# Fitting a minibinder to a Moraxella TNase-like protein

This site asks a binder to cover hydrophobic side chains that lie among lysines, glutamines and acidic residues. Burying the former is generally favorable, but the latter need either water or a polar partner. The surface is mostly helical and belongs to a TNase-like domain-containing protein from Moraxella.

Target sequence: MQSNPSDDTNAITCRIVGISDGDTATCLDKQNQQLKIRFAQIDAPEKGQDFGQAAKKQLSELIFDKQVALAVHDKDRYGRTVAEVFVDGKNVNKLMVATGYAWAYRAYMTDSDYLLLETQAKSQGIGLWSAPNPIYPEDYRKAKKTN

Starting minibinder, 68 residues: QLLADLDLSMPPGEVVRRVVLIYVRTGDGEEVLRRFREFIERRAAAVPSDDNEKLRRSVESLSRLFLQ

Backbone model:
């Protein structure tokens, strides 16, 4: 059972005010300061990549204008808060993978549920898995660099 | 009602998407799963297809998240 951030001393609560893509959002904390959130353990299609706008829309439908709780994992070199994001105790990071709008991020995975959810979405052919050969965002980024 | 008004021929991926959205909005994973089971029985009777079993398995695999 994953822990609910509302029960965690590392929890931050904030309201989602912007969606940048399927794994990046902006929220306002209690001091009305902006936090940039990078969704931990998932990788969504890039802006401009196939399913990129669909992933952004899915994330927006789940969390835009809602109060969320953040289980913070880290702060990255760009100053983003790397976190699992919960709306009413529901792990949005996992729901993005489960609906086929994000991959499990294999490089730093610490929760095997992400891989299980990805495998299940892939086997059903939902979301991005409805395409015959979906391109991992890391590979998309590499291909963009060589062009 | 939650899933009662969904098109019985709706593509499986869209059904999964709607199930998840309803789960997030209602917070009641047991009710969503119960309504899905009612939906899939009606769909299987009306639209016989191999997709029905894949859809059932997909939503059942989500029960771990819905019932945590």
């Amino acid at each position: 059972m994953q822990s609910n951030p509302s029960d965690d001393t590392n929890a931050i609560t904030c309201r989602i005010v912007g969606i940048s893509d399927g794994d990046t959002a902006t929220c306002l904390d209690k001091q009305n300061q902006q936090l940039k959130i990078r969704f931990a353990q998932i990788d969504a299609p890039e802006k401009g990549q196939d399913f990129g706008q669909a992933a952004k829309k899915q994330l927006s439908e789940l969390i835009f204008d809602k109060q969320v709780a953040l289980a913070v994992h880290d702060k990255d070199r760009y100053g983003r808060t790397v976190a699992e994001v919960f709306v009413d105790g529901k792990n949005v990071n996992k729901l993005m993978v489960a609906t086929g709008y994000a991959w499990a991020y294999r490089a730093y995975m610490t929760d095997s549920d992400y891989l299980l959810l990805e495998t299940q979405a892939k086997s059903q052919g939902i979301g991005l898995w409805s395409a015959p050969n979906p391109i991992y965002p890391e590979d998309y980024r590499k291909a963009k660099k060589t062009n | 009602q939650l899933l009662a008004d969904l098109d019985l021929s709706m593509p499986p991926g869209e059904v999964v998407r709607r199930v998840v959205l309803i789960y997030v909005r209602t917070g009641d994973g047991e009710e969503v799963l119960r309504r899905f089971r009612e939906f899939i029985e009606r769909r299987a009777a009306a639209v016989p297809s191999d997709d029905n079993e894949k859809l059932r398995r997909s939503v059942e695999s989500l029960s771990r998240l819905f019932l945590q």

The binder meets the site with helices 1 and 3. On helix 1, Val16, Val20, Leu21, Tyr23 and Val24 supply the packing, while Arg17 forms a salt bridge with target Glu61. On helix 3, Ser58 and Ser61 hydrogen-bond to target glutamines, and Leu62 and Leu65 add nonpolar contact.

Each mutant is made from the current lead, initially the starting design. All structures and outcomes here are computed predictions, and none has been checked at the bench.

## The contact faces of helices 1 and 3

The first mutant changes valine 24 to threonine and leucine 65 to methionine, and the modelled interface deteriorates. Val24 lies against target Leu62 and Lys90, and Leu65 against target Leu117. The mutant cannot be placed reliably, and the effects of the added hydroxyl and the more flexible methionine cannot be separated.

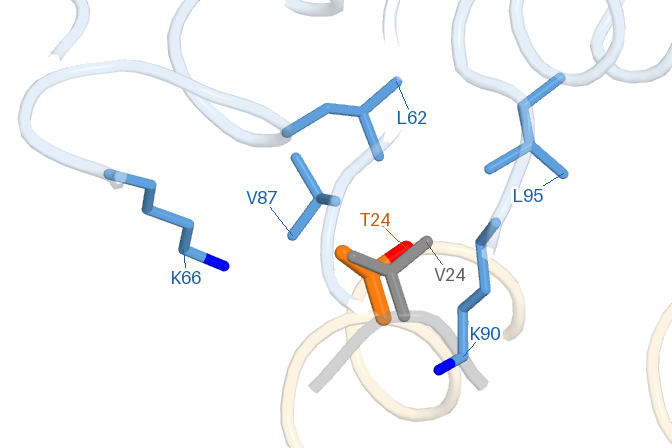
Binder valine 24 to threonine, old side chain gray and new orange, with target residues including Leu62, Val87 and Lys90 in blue. The close-ups each come from a single predicted structure, whose polar contacts are dashed; only those that persist from model to model count as bonds in the text.

Mutating lysine 54 to asparagine leaves the modelled interface essentially unchanged. The helix 3 lysine only grazes target Ser123 and Gln124, and asparagine still brushes the latter, so little seems to be at stake. The mutation is not kept.

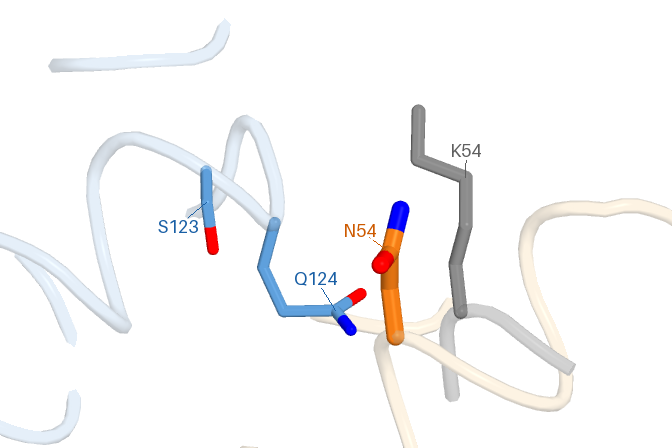
Binder lysine 54 to asparagine, beside target Ser123 and Gln124.

With glycine 13 to leucine, on helix 1, the modelled interface deteriorates. Gly13 makes a glancing contact with target Ile126. A branched side chain may be awkward there, but there is no dependable mutant structure to confirm it.

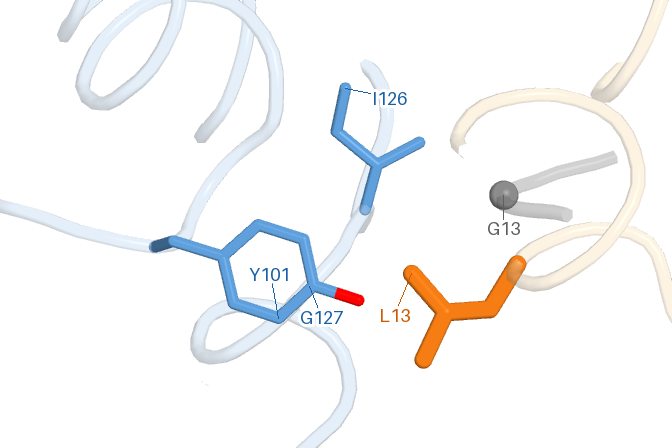
Binder glycine 13 to leucine, near target Tyr101, Ile126 and Gly127.

Pairing serine 58 to alanine with leucine 65 to valine makes no appreciable difference to the modelled interface. Ala58 gives up the hydrogen bond to target Gln124, which binder Lys54 now leans against. Val65 keeps target Leu117 and adds target Leu95. Losses and gains may cancel, and the current lead stays.

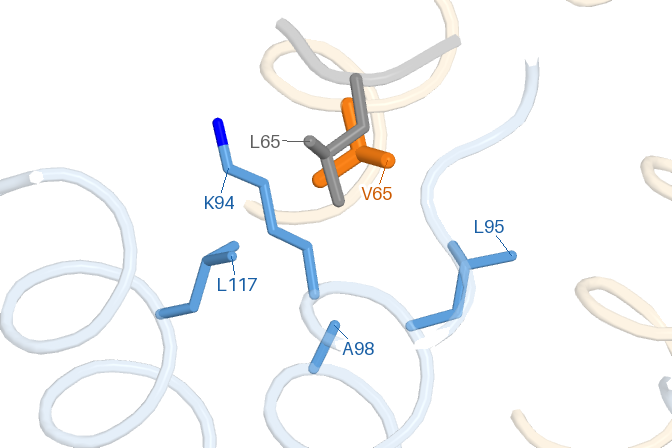
Binder leucine 65 to valine, among target Lys94, Leu95, Ala98 and Leu117.

Valine 24 to glutamine makes the modelled interface deteriorate sharply. No convincing arrangement replaces valine's fit against target Leu62 and Lys90. A longer, polar side chain probably suits this largely hydrocarbon recess poorly.

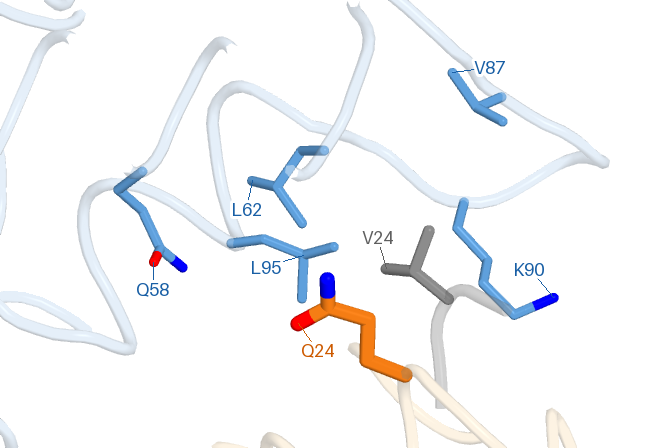
Binder valine 24 to glutamine, with target Leu62, Val87, Lys90 and Leu95.

The modelled interface holds steady on changing glycine 13 to methionine. In place of glycine's marginal contact, Met13 reaches target Phe51, Tyr101 and Gly127. Its unbranched chain may adapt where leucine cannot, but the extra contact brings no evident benefit, and glycine stays.

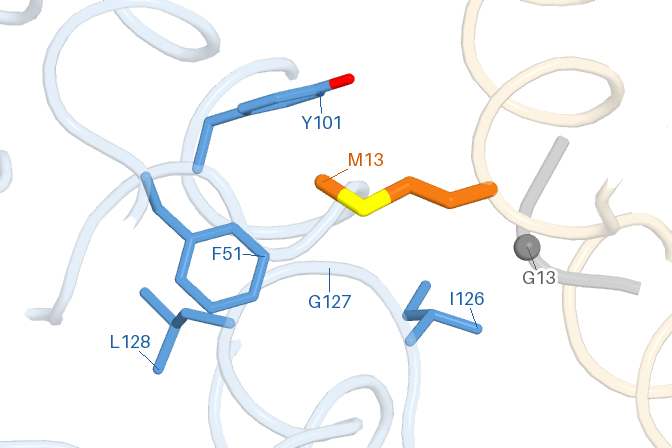
Binder glycine 13 to methionine, near target Phe51, Tyr101 and Gly127.

## The patches around target Leu116 and Glu61

When the mutation is arginine 64 to phenylalanine, the modelled interface improves. Arg64, on helix 3, has no consistent partner, whereas Phe64 rests on target Asp113, Leu116 and Leu117. Binder Lys54 also settles against target Gln124. The ring plausibly helps by covering the exposed leucines, and this mutant becomes the current lead.

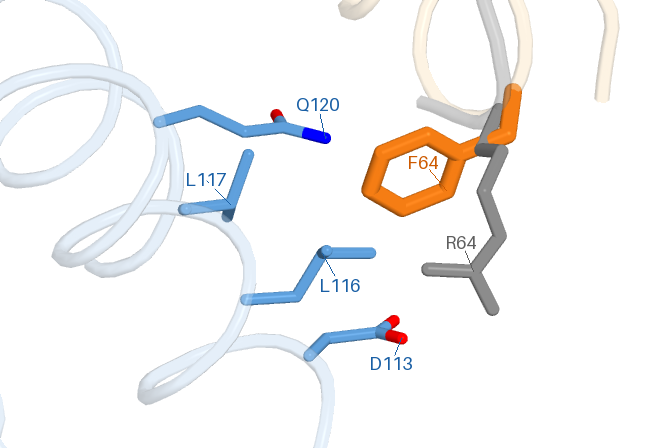
Binder arginine 64 to phenylalanine, with target Asp113, Leu116 and Leu117.

Leucine 21 to histidine, on helix 1, improves the modelled interface and is carried forward. Leucine touches target Glu61 and Leu62; histidine keeps only the glutamate, perhaps a better neighbor for a polar ring. Helix 3 contacts change too: Arg57 hydrogen-bonds to the backbone of target Ser123, Ser61 switches its hydrogen bond from target Gln120 to Gln124, and Leu65 gains target Lys94. The benefit therefore need not be local.

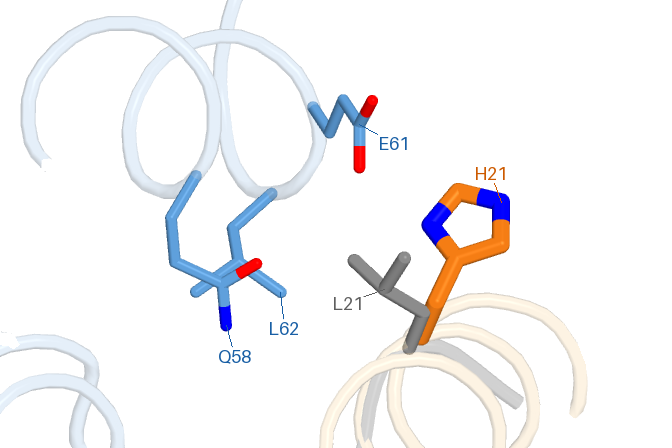
Binder leucine 21 to histidine, beside target Gln58, Glu61 and Leu62.

## The hydrophobic center and its polar rim

With valine 24 to alanine, the modelled interface deteriorates severely. Alanine lacks the methyl groups with which valine reaches target Leu62 and Lys90, and the binder's placement becomes uncertain. Taken with the glutamine result, this suggests that the position needs both the right volume and a nonpolar surface.

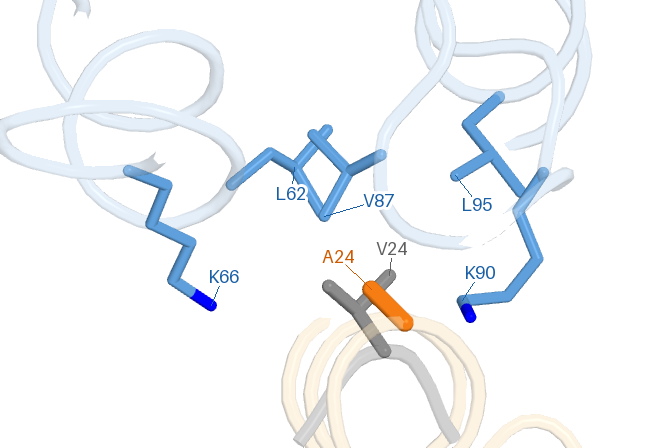
Binder valine 24 to alanine, facing target Leu62, Val87 and Lys90.

Changing leucine 65 to asparagine causes a steep deterioration of the modelled interface. Leu65 nestles among target Lys94, Leu95 and Leu117, while the mutant yields no trustworthy complex. An amide of similar size would presumably shed water there without finding compensating hydrogen bonds.

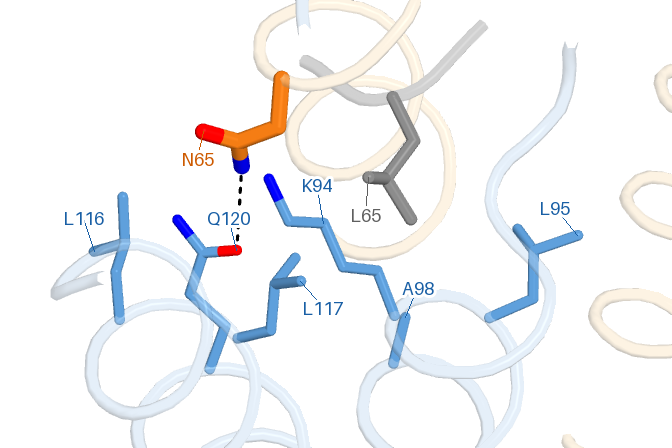
Binder leucine 65 to asparagine, among target Lys94, Leu95 and Leu117.

Tyrosine 23 to tryptophan comes with arginine 57 to alanine, and the modelled interface deteriorates. The larger ring retains target Lys90 and adds target Leu95, but Ala57 loses the backbone hydrogen bond to target Ser123. Binder Val16 also parts from target Thr99, and Leu65 from target Lys94. These losses may outweigh the aromatic contact, though either mutation could be responsible.

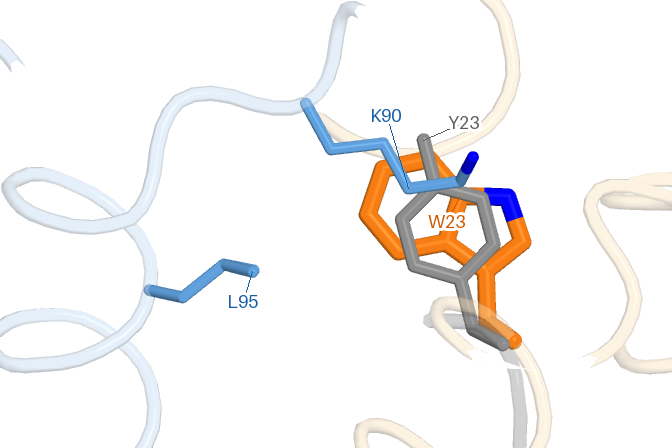
Binder tyrosine 23 to tryptophan, beside target Lys90 and Leu95.

The modelled interface deteriorates greatly with arginine 17 to tyrosine. Arg17 hydrogen-bonds to target Gln58, lies along target Tyr101 and pairs its charge with target Glu61. The mutant has no well-defined position on the target, probably because a rigid, neutral ring cannot reproduce that combination.

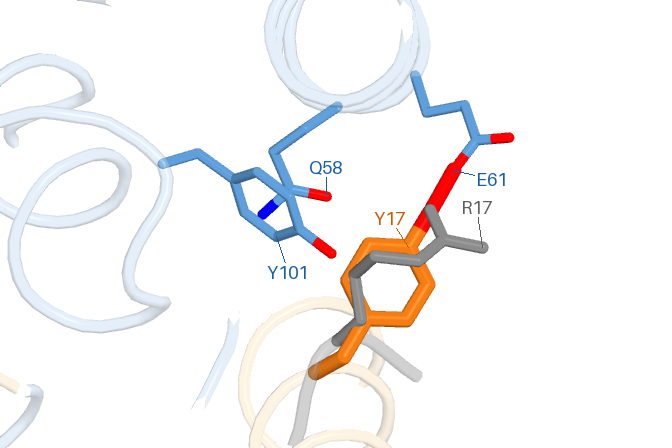
Binder arginine 17 to tyrosine, with target Gln58, Glu61 and Tyr101.

Combining leucine 65 to valine with glutamine 68 to alanine makes the modelled interface deteriorate markedly. Val65 retains leucine's partners, but the binder's terminal residue lets go of target Gln2. Arg57 loses its bond to target Ser123, while Tyr23 gains target Leu95. Valine was tolerated earlier, which might implicate Ala68, but both the background and the accompanying mutation differ.

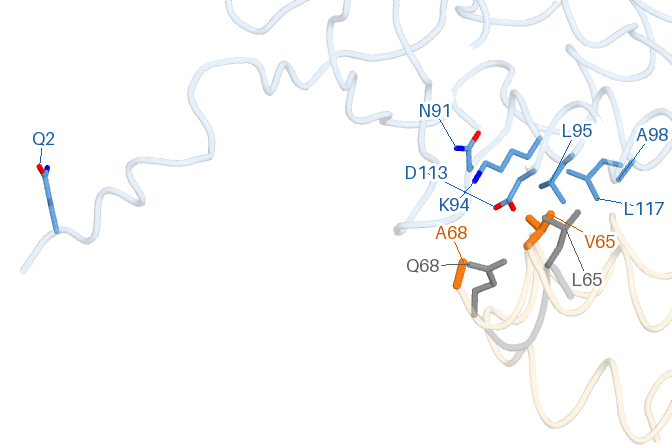
Binder leucine 65 to valine and glutamine 68 to alanine, with target Gln2, Lys94, Leu95 and Leu117.

## The flanks at target Glu61 and Ser123

With histidine 21 to valine and arginine 57 to glutamate, the modelled interface improves substantially, and both enter the current lead. Position 21 trades target Glu61 for target Leu62, a natural partner for a compact aliphatic group. Glu57 hydrogen-bonds to target Ser123, replacing arginine's bond to that residue's backbone. Either change could account for the gain.

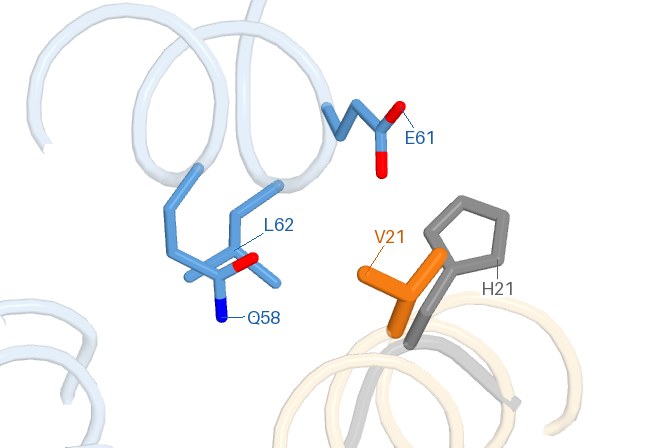
Binder histidine 21 to valine, near target Gln58, Glu61 and Leu62.

Valine 21 to isoleucine, together with glutamate 57 to arginine, makes the modelled interface deteriorate sharply. Ile21 touches target Glu61 as well as Leu62, and that glutamate's salt bridge passes from binder Arg17 to Arg25. Arg57 makes no bond to target Ser123 and only skims target Gln124. Although Ser58 gains packing against that glutamine, Ser61 loses its hydrogen bond to it, and Phe64 loses target Asp113. With both helices disturbed, the cause cannot be assigned.

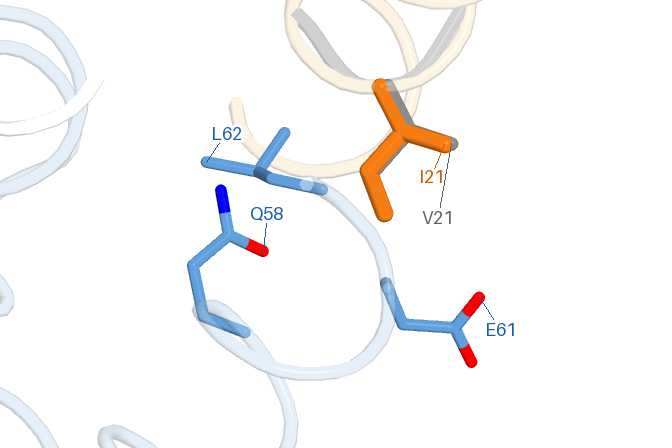
Binder valine 21 to isoleucine, near target Gln58, Glu61 and Leu62.

A mutant carrying tyrosine 23 to tryptophan and glutamate 57 to arginine shows a large deterioration of the modelled interface. Both rings contact target Lys90 and Leu95, but the bond to target Ser123 disappears again. Ser61 slips off target Gln120 and Phe64 off target Asp113, while Ser58 gains packing against target Gln124. The recurrence suggests that Glu57 matters, although neither reversion isolates it.

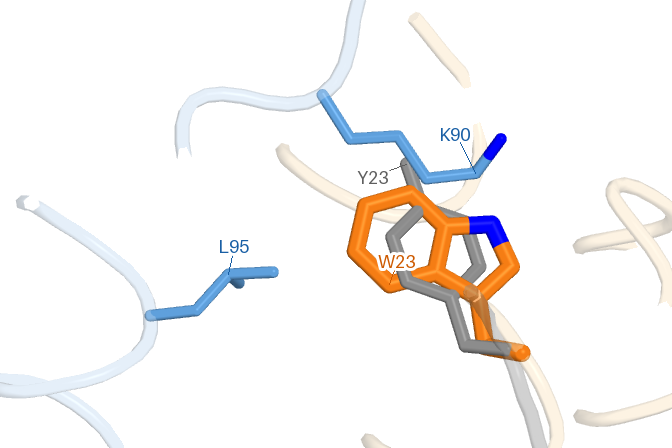
Binder tyrosine 23 to tryptophan, with target Lys90 and Leu95.

On mutating arginine 17 to histidine and phenylalanine 64 to leucine, the modelled interface deteriorates heavily. His17 hydrogen-bonds to target Gln58 and Glu61, but lacks the salt bridge and the contact with target Tyr101. Leu64 only brushes target Leu116 and Gln120. Removing arginine's charge from the vicinity of target Lys57 apparently does not compensate.

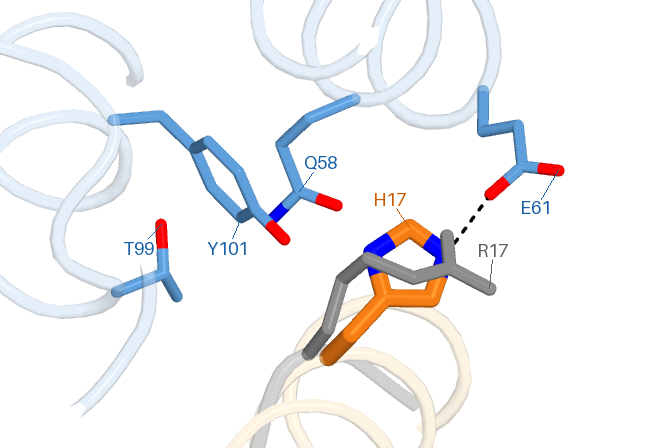
Binder arginine 17 to histidine, with target Gln58, Glu61 and Tyr101.

Valine 21 to lysine is paired with serine 61 to tyrosine, and the modelled interface deteriorates strongly. Lys21 leaves target Leu62 for Glu61 without forming a salt bridge. Tyr61 keeps target Gln120 but hydrogen-bonds to the backbone of target Ala98 instead of to target Gln124, while Glu57 switches from target Ser123 to Gln124. Lost nonpolar packing and the ring's bulk are both plausible causes.

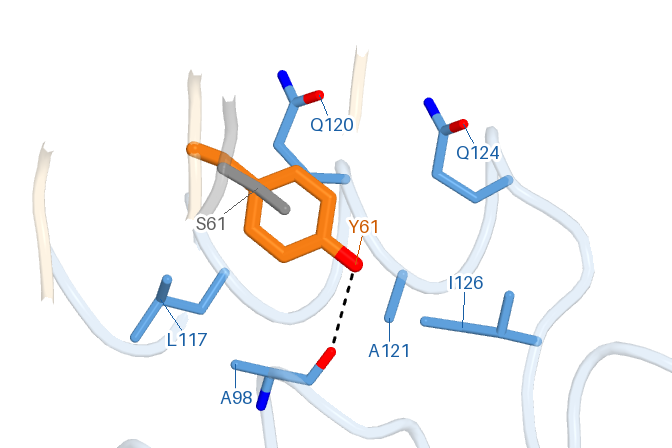
Binder serine 61 to tyrosine, among target Ala98, Gln120 and Gln124.

## The whole interface

The best design carries leucine 21 to valine, arginine 57 to glutamate and arginine 64 to phenylalanine. Its modelled interface is greatly improved over the start and is predicted with confidence.

Final sequence: QLLADLDLSMPPGEVVRRVVVIYVRTGDGEEVLRRFREFIERRAAAVPSDDNEKLRESVESLSFLFLQ

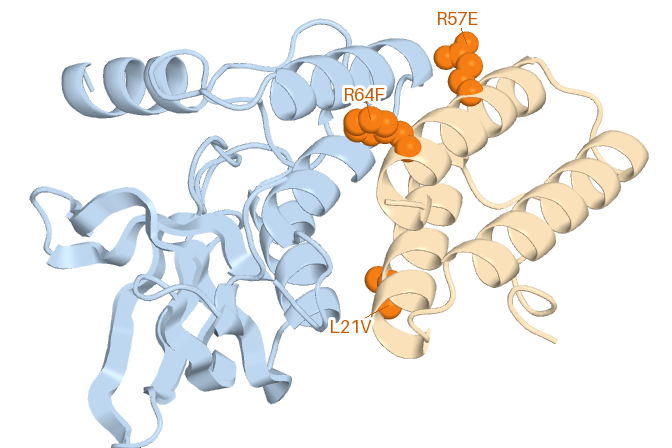
The final complex, target pale blue and binder pale orange, with side chains that differ from the start as orange spheres.

On binder helix 1, the predictions favor arginine at 17, long and charged enough to engage target Gln58, Glu61 and Tyr101. They also favor valine at 24, against target Leu62 and Val87, within a nonpolar strip completed by binder Val16, Val20, Val21 and Tyr23. Position 21 is less settled: histidine beats leucine, and valine's advantage appears only together with Glu57.

On helix 3, they favor an aromatic ring at 64 over target Leu116 and Leu117, with a hydrophobic leucine at 65. Along the polar edge, the preferred combination has Glu57 hydrogen-bonding to target Ser123, and the small Ser58 and Ser61 to target Gln124, though the evidence comes from paired mutations.

The predictions argue against shrinking binder position 24, placing amides at 24 or 65, replacing Arg17 with a ring, or putting leucine at 13. Added contact alone is not enough, as Met13 shows. What they favor is well-fitted hydrocarbon over the target's leucines, with the salt bridge and hydrogen bonds on either flank intact.